# Reshaping a minibinder for a VOC family protein

The starting design was a 66-residue minibinder that laid a small β-sheet and a helix against a VOC family protein from Enterobacteriaceae.

Target sequence: MSLSLTGVDHIHVYVPDMALALGWYQNALGFTPVEKLRHWYDEGGPMTISNGGVALALFERPDKGQGHTVAFQVTGAGFIQAMAHLQQQKVPFTETDHRLTWSLYLSDPWGNPWEITTWDYREVAAALAAQPVYD

Starting binder: MEFFAYLSPKRGIAFGQTEDGKYFAVKASKDDKVETEADLEKLKKGKSYKEFDVFNDAFEYLEKLK

A model of the two together, with the target as the first chain:
Amino acid sequence: MSLSLTGVDHIHVYVPDMALALGWYQNALGFTPVEKLRHWYDEGGPMTISNGGVALALFERPDKGQGHTVAFQVTGAGFIQAMAHLQQQKVPFTETDHRLTWSLYLSDPWGNPWEITTWDYREVAAALAAQPVYD
Amino acid sequence: MEFFAYLSPKRGIAFGQTEDGKYFAVKASKDDKVETEADLEKLKKGKSYKEFDVFNDAFEYLEKLK
């Protein structure tokens, strides 16, 4: 008999200030508070934020170090939209061709690393090949 | 755009996005209210108030307010 997992329920993230973190994660990565779980934060626990089916549990811990890189999965269209958004908002990132997938690598302002990954390789490759040349 | 704002009493700041899509940052106290665009009108009178078109520019300014 084996353990049957159905997904990642949430990821713990340490941040130094909850208001700054809520603002950054909302505007950079589209996460919003799960209001029905706010009482956990009111009781000294985490603030839960979500984007789609992905949930982060933010803990206000000013002296904790960065987490490990976690990759969010997106569609090929979502990857292109994410890249355009990060560029427009001047959020630093690195784009990487992994030959079967494409990834964006970034960090929050406090060093927590994130990856945005798509398996829609050919769709992204085609879209990037069609982009205008920029200096 | 929908207005939103976050107030950090610990950092003495407020920031968010106005209905016209600008990002704002300003010094604020724990007693300030910033739940609506109308609330923001009082904070706009502060010398530290700035608006930006680009999110990360606003966030970098916010980090300098101490």

The binder's Y6 and F15 rested on the target helix carrying A19, L20 and G23, while S8 and K10 reached the preceding loop. From the binder's second helix, F55, N56 and F59 met a patch of the target that included W24, Q89, K90 and W110.

All structures and outcomes here are computed predictions, plausible but untested by experiment. Each step made substitutions in the baseline, the best binder so far, and was compared with it.

## Step 1: F4→S/D57→H/F59→V

Engineered into the starting design, F4→S/D57→H/F59→V sharply loosened predicted binding. The variant had no reliable placement on the target. F59 had nestled against the target's W24, P109 and W110, and F4 against its N27, while D57 only grazed K90. Shrinking the aromatic residues probably removed useful packing, though no single substitution could be blamed.

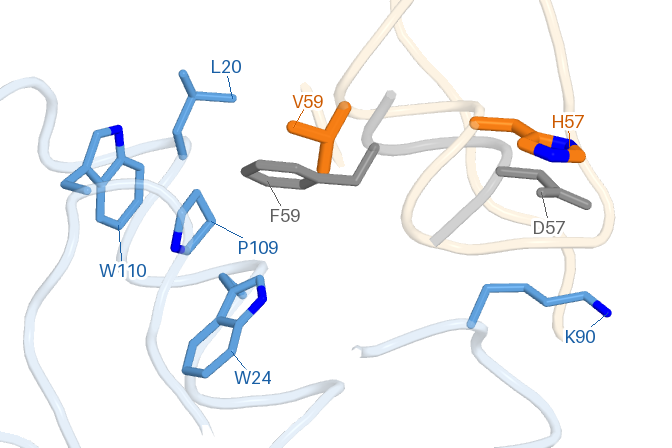
F59→V and D57→H near target L20, W24, K90, P109 and W110, with old side chains gray, new ones orange and target residues blue. Here and below, any dashes link polar atoms that lie close in one sampled model; only those that persist from model to model count as bonds in the text.

## Step 2: Y6→I/Y23→F/D57→W

The binding outlook for Y6→I/Y23→F/D57→W was strongly negative, and no convincing complex emerged. Y6 had covered the target's A19, L22 and G23 and hydrogen-bonded to its Q26. Isoleucine offers neither a flat ring nor a hydroxyl. Trimming Y23, beside target N27 and Q89, or adding bulk at position 57 may also have hurt.

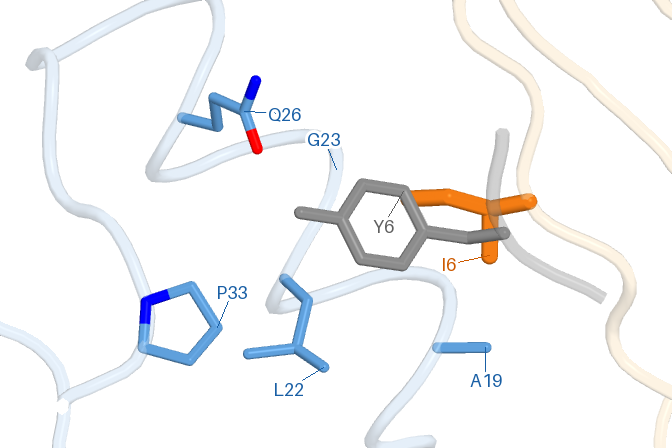
Y6→I beside target A19, L22, G23, Q26 and P33.

## Step 3: Y6→F/S8→N/D57→E

The computed verdict on Y6→F/S8→N/D57→E was much worse binding, with the binder's position left uncertain. Phenylalanine kept the ring but could not hydrogen-bond to target Q26, and asparagine may have been too long to reproduce the bond from S8 to target D17. Their effects could not be separated from that of D57→E.

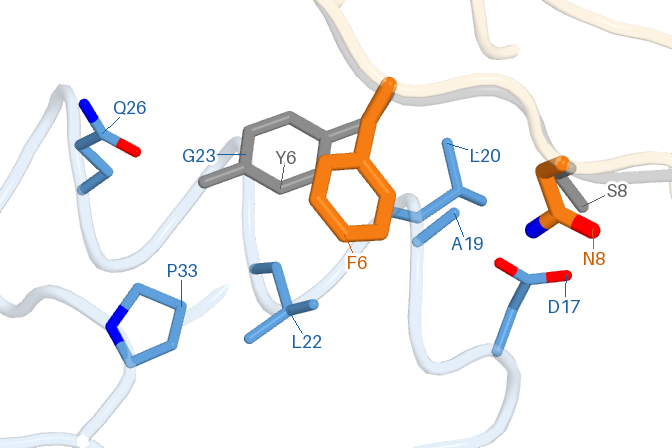
Y6→F and S8→N, overlaid on the baseline pose near target D17, L20, G23 and Q26.

## Step 4: F4→L/V54→Q/F55→Y

The predicted outcome of F4→L/V54→Q/F55→Y was a large loss, without a dependable bound structure. F55 had sat among the target's W24, N27 and Q89, where an added hydroxyl might not fit. The substitutions also disturbed F4 against target N27 and V54 against target Q89 and K90, so the cause stayed open.

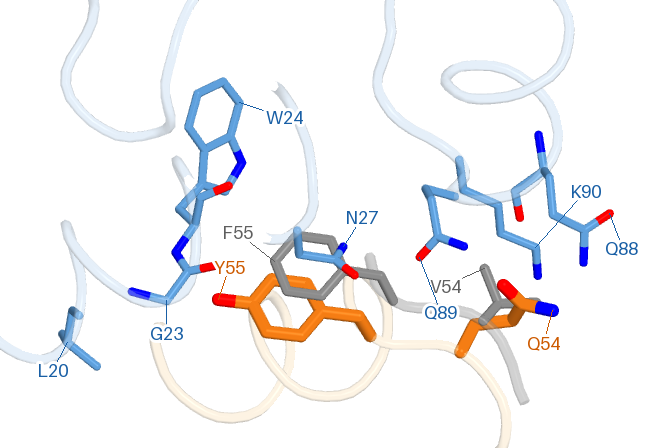
F55→Y and V54→Q around target W24, N27, Q89 and K90.

## Step 5: R11→S

Introduced alone, R11→S greatly tightened predicted binding. Arginine had leaned on the target's L20, whereas serine only brushed L20 and D17. Around it, the binder's S8 and K66 came to rest on L20, and I13 drew away.

Removing a long, charged side chain may have let the binder settle better around this hydrophobic residue, although the contacts hardly explain so large a gain. S11 entered the baseline.

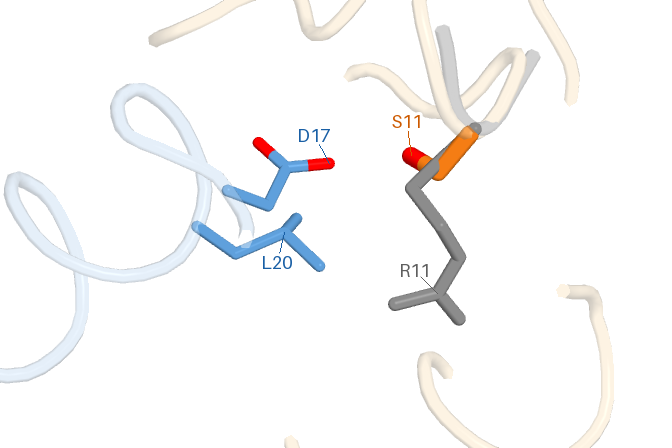
R11→S next to target D17 and L20.

## Step 6: Y6→S

For Y6→S, the binding outlook was strongly negative, and the binder found no credible pose. This substitution isolated the tyrosine's importance. Serine has a hydroxyl but is probably too short to reach target Q26, and it cannot cover L22 and G23 on the target helix. Glycine leaves a shallow hollow in a helix surface, which a flat ring fills well.

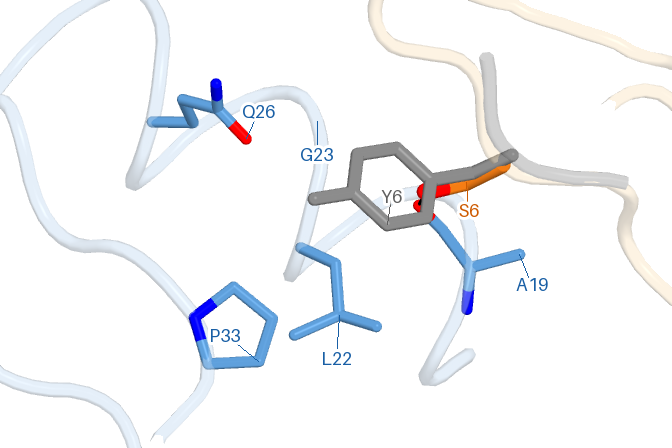
Y6→S facing target A19, L22, G23, Q26 and P33.

## Step 7: F4→L/F15→L/D57→S

The modelled verdict on F4→L/F15→L/D57→S was far weaker binding. F4 had lain against target Q26 and N27, but leucine merely skimmed Q26. F15 had covered target G23, and its replacement made no lasting contact. Position 57 still just grazed target K90.

The binder's Y23 and S8 also lost packing. New contacts from S11, F55 and F59 did not compensate, suggesting that the sheet lay less snugly without those rings.

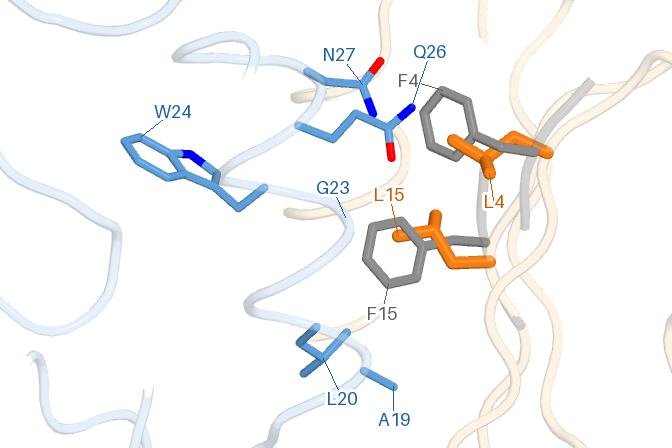
F15→L and F4→L along the target helix bearing A19, L20, G23, Q26 and N27.

## Step 8: F4→Q/S8→D/Y23→F

Against the baseline, F4→Q/S8→D/Y23→F was a heavy predicted loss, leaving the binding mode unresolved. S8 had hydrogen-bonded to target D17 and touched L20, so aspartate there would bring like charges together. That repulsion was a plausible cause, but the changes to F4 and Y23, both beside target N27, were not ruled out.

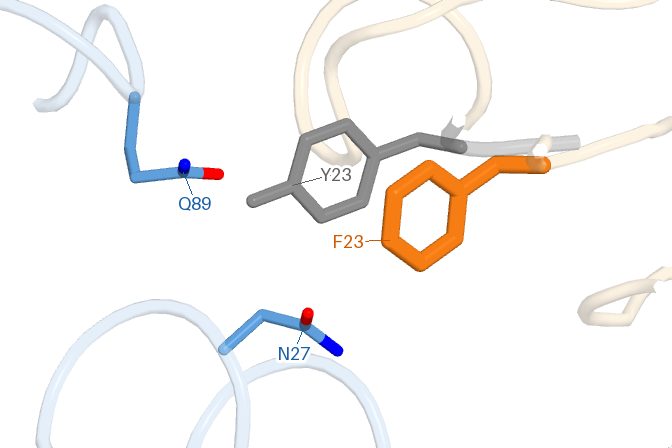
Y23→F near target N27 and Q89.

## Step 9: K10→M/Y23→F/F55→D

Built into the baseline, K10→M/Y23→F/F55→D greatly weakened predicted binding, and no trustworthy complex formed. Methionine could supply neither the hydrogen bond from K10 to the target's P16 backbone nor its salt bridge with target E60. Aspartate put a charge where F55 had fitted among target W24, N27, Q89 and V91. Either could have been costly, and Y23→F again went untested on its own.

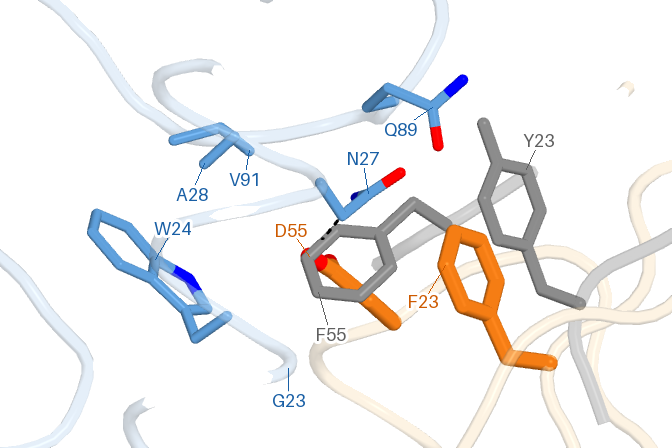
F55→D and Y23→F among target W24, N27, Q89 and V91.

## Step 10: D57→E

The binding outlook for D57→E was likely neutral. The longer glutamate turned a glancing contact with target K90 into a salt bridge. Exposed ion pairs often add little because water already satisfies both charges, which may explain the result. It also made this substitution an unlikely culprit in step 3. The baseline kept D57.

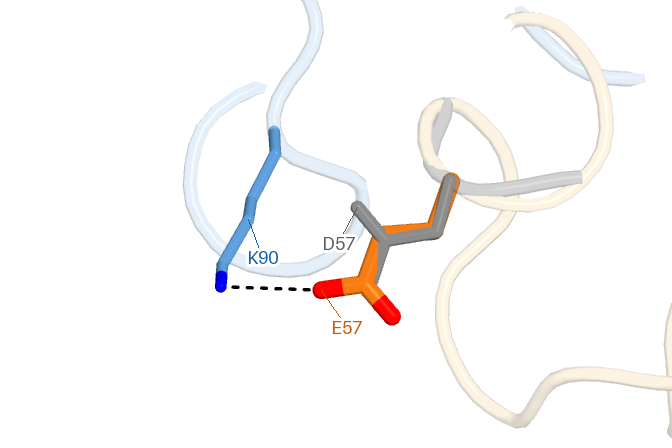
D57→E alongside target K90.

## Step 11: F55→H

With F55→H, the computed verdict was worse binding. Histidine stayed against target W24, N27 and Q89, kept the backbone hydrogen bond to Q89 and added a hydrogen bond to N27. However, it lost phenylalanine's contact with target V91. The site seemed to value a nonpolar ring over an extra polar bond, consistent with the earlier tyrosine and aspartate variants.

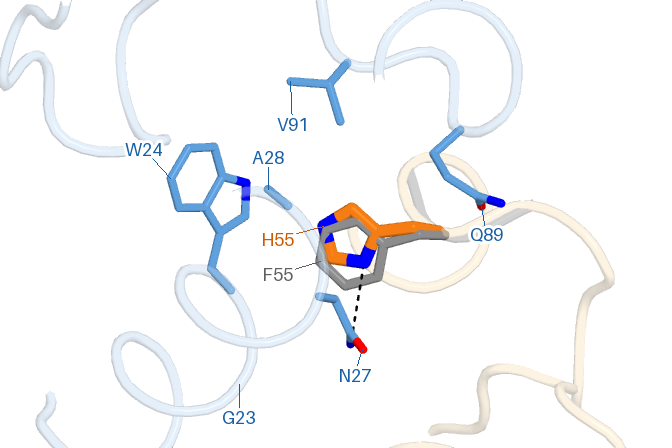
F55→H surrounded by target G23, W24, N27, A28, Q89 and V91.

## Step 12: V54→T/D57→E/E63→L

The predicted result of V54→T/D57→E/E63→L was a gain. Threonine kept valine's packing on target Q89 and K90, and E57 both lay along K90 and paired with its charge. L63 lightly touched target P109, where glutamate had made no stable contact.

Elsewhere, the binder's S11 and Y23 gained hydrogen bonds to target D17 and Q89, respectively, and N56 reached target V91. F4, Y6 and Y23 gave up some packing. Since D57→E alone had been neutral, the benefit probably involved the other substitutions or the combination. All three joined the baseline.

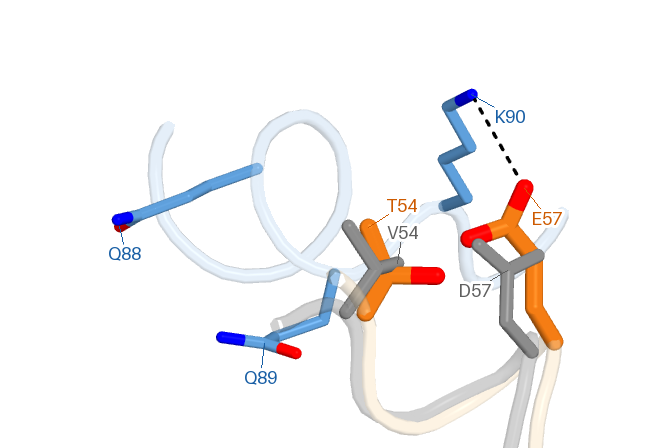
V54→T and D57→E beside target Q88, Q89 and K90.

## Step 13: F4→Q/K10→R/E41→D

Added to the new baseline, F4→Q/K10→R/E41→D tightened predicted binding. F4 had by then lost steady contact with the target, and glutamine supplied a hydrogen bond to target Q26. R10 kept lysine's bond to the target's P16 backbone, lay against D17 and E60, and restored the E60 salt bridge, which the baseline lacked. Arginine's broad, charged tip suits such an acidic patch.

Position 41 stayed off the interface, and Y23 lost its hydrogen bond to target Q89. Positions 4 and 10 were the likelier contributors, though neither was isolated. The whole set was carried forward.

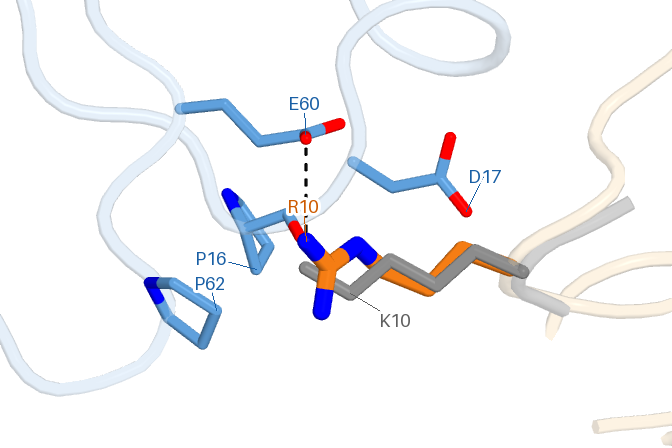
K10→R near target P16, D17, E60 and P62.

## Step 14: F15→K

The outlook for binding with F15→K was strongly negative, with no well-defined pose. F15 had spanned the target's A19, L20 and G23, a nonpolar surface offering no partner for lysine's charge. Together with the leucine variant in step 7, this suggested a need for both hydrophobicity and the breadth of a ring.

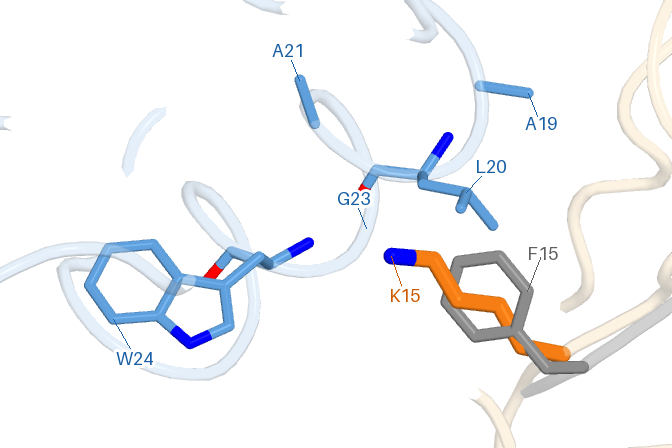
F15→K, overlaid on the baseline pose by target A19, L20, A21, G23 and W24.

## Step 15: Q4→S/D53→S/N56→F

The modelled verdict on Q4→S/D53→S/N56→F was weaker binding. S4 lost the hydrogen bond to target Q26, while S53 gained only a faint contact with target Q89. F56 kept the backbone bond to Q89 and extended its packing to target P92, but lacked asparagine's hydrogen bond to the K90 backbone.

The binder's E57 also stopped packing on K90, although Y23 regained its bond to Q89. The added nonpolar surface apparently did not repay what was lost.

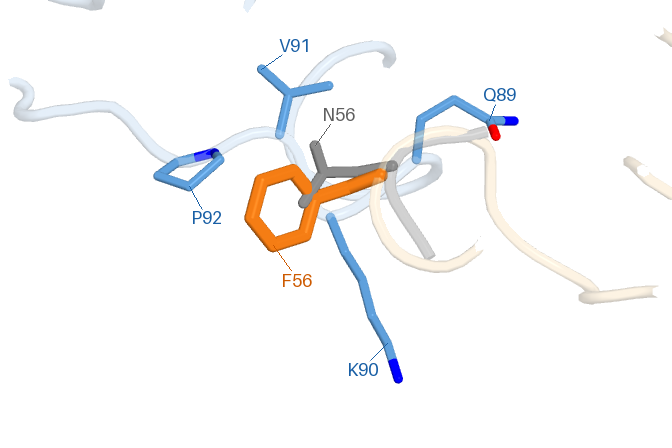
N56→F against target Q89, K90, V91 and P92.

## Step 16: S11→Q/F55→Y/L63→K

Relative to the baseline, S11→Q/F55→Y/L63→K was a large predicted loss, and the binder could not be placed reliably. Glutamine returned a long side chain to where S11 had bonded to target D17, and lysine added a charge near target L20 and P109. Tyrosine again replaced F55 beside target W24, as in step 4. Each was a plausible liability.

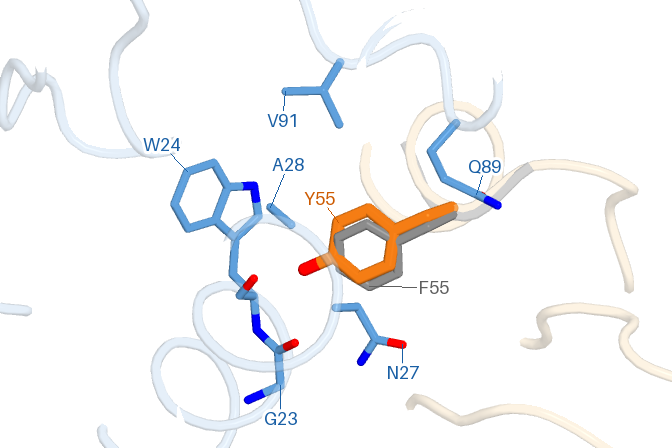
F55→Y, overlaid on the baseline pose among target G23, W24, N27, A28, Q89 and V91.

## What this target wants from a binder

The best design came from step 13 and carried F4→Q/K10→R/R11→S/E41→D/V54→T/D57→E/E63→L. Its interface was confidently modelled, and its predicted binding was far better than at the start.

Final binder: MEFQAYLSPRSGIAFGQTEDGKYFAVKASKDDKVETEADLDKLKKGKSYKEFDTFNEAFEYLLKLK

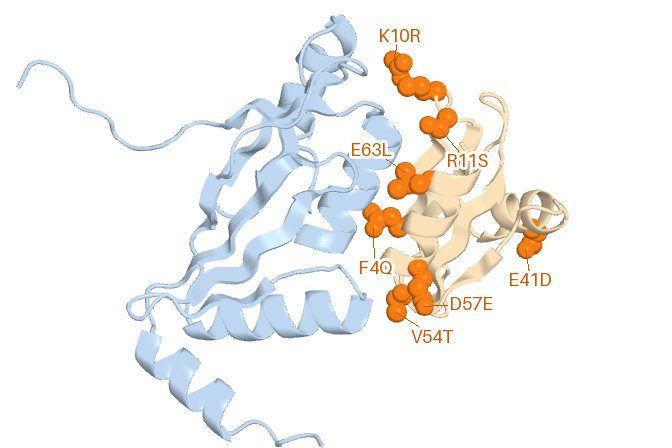
The final complex, with the target pale blue, the binder pale orange and side chains that differ from the start as orange spheres.

The predictions favor an aromatic core on the binder: Y6 and F15 over the target helix around G23, and F55 against target W24, N27 and Q89. Single substitutions supported each of these. F59, against target L20, W24, P109 and W110, appeared to complete the core but was never changed alone.

Around the rim, they favor polar side chains of the right length. Small serines at binder positions 8 and 11 met target D17, R10 reached target E60, Q4 bonded to target Q26, and N56 bonded to the target backbone at Q89 and K90. Among these, only S11 had a benefit shown in isolation. T54 and E57 fitted beside target K90, though the salt bridge alone added little.

The predictions argue against shrinking the core rings or making them more polar, and against a long side chain at position 11. More tentatively, they discourage an acid facing target D17 and trading the rim's hydrogen bonds for hydrophobic bulk.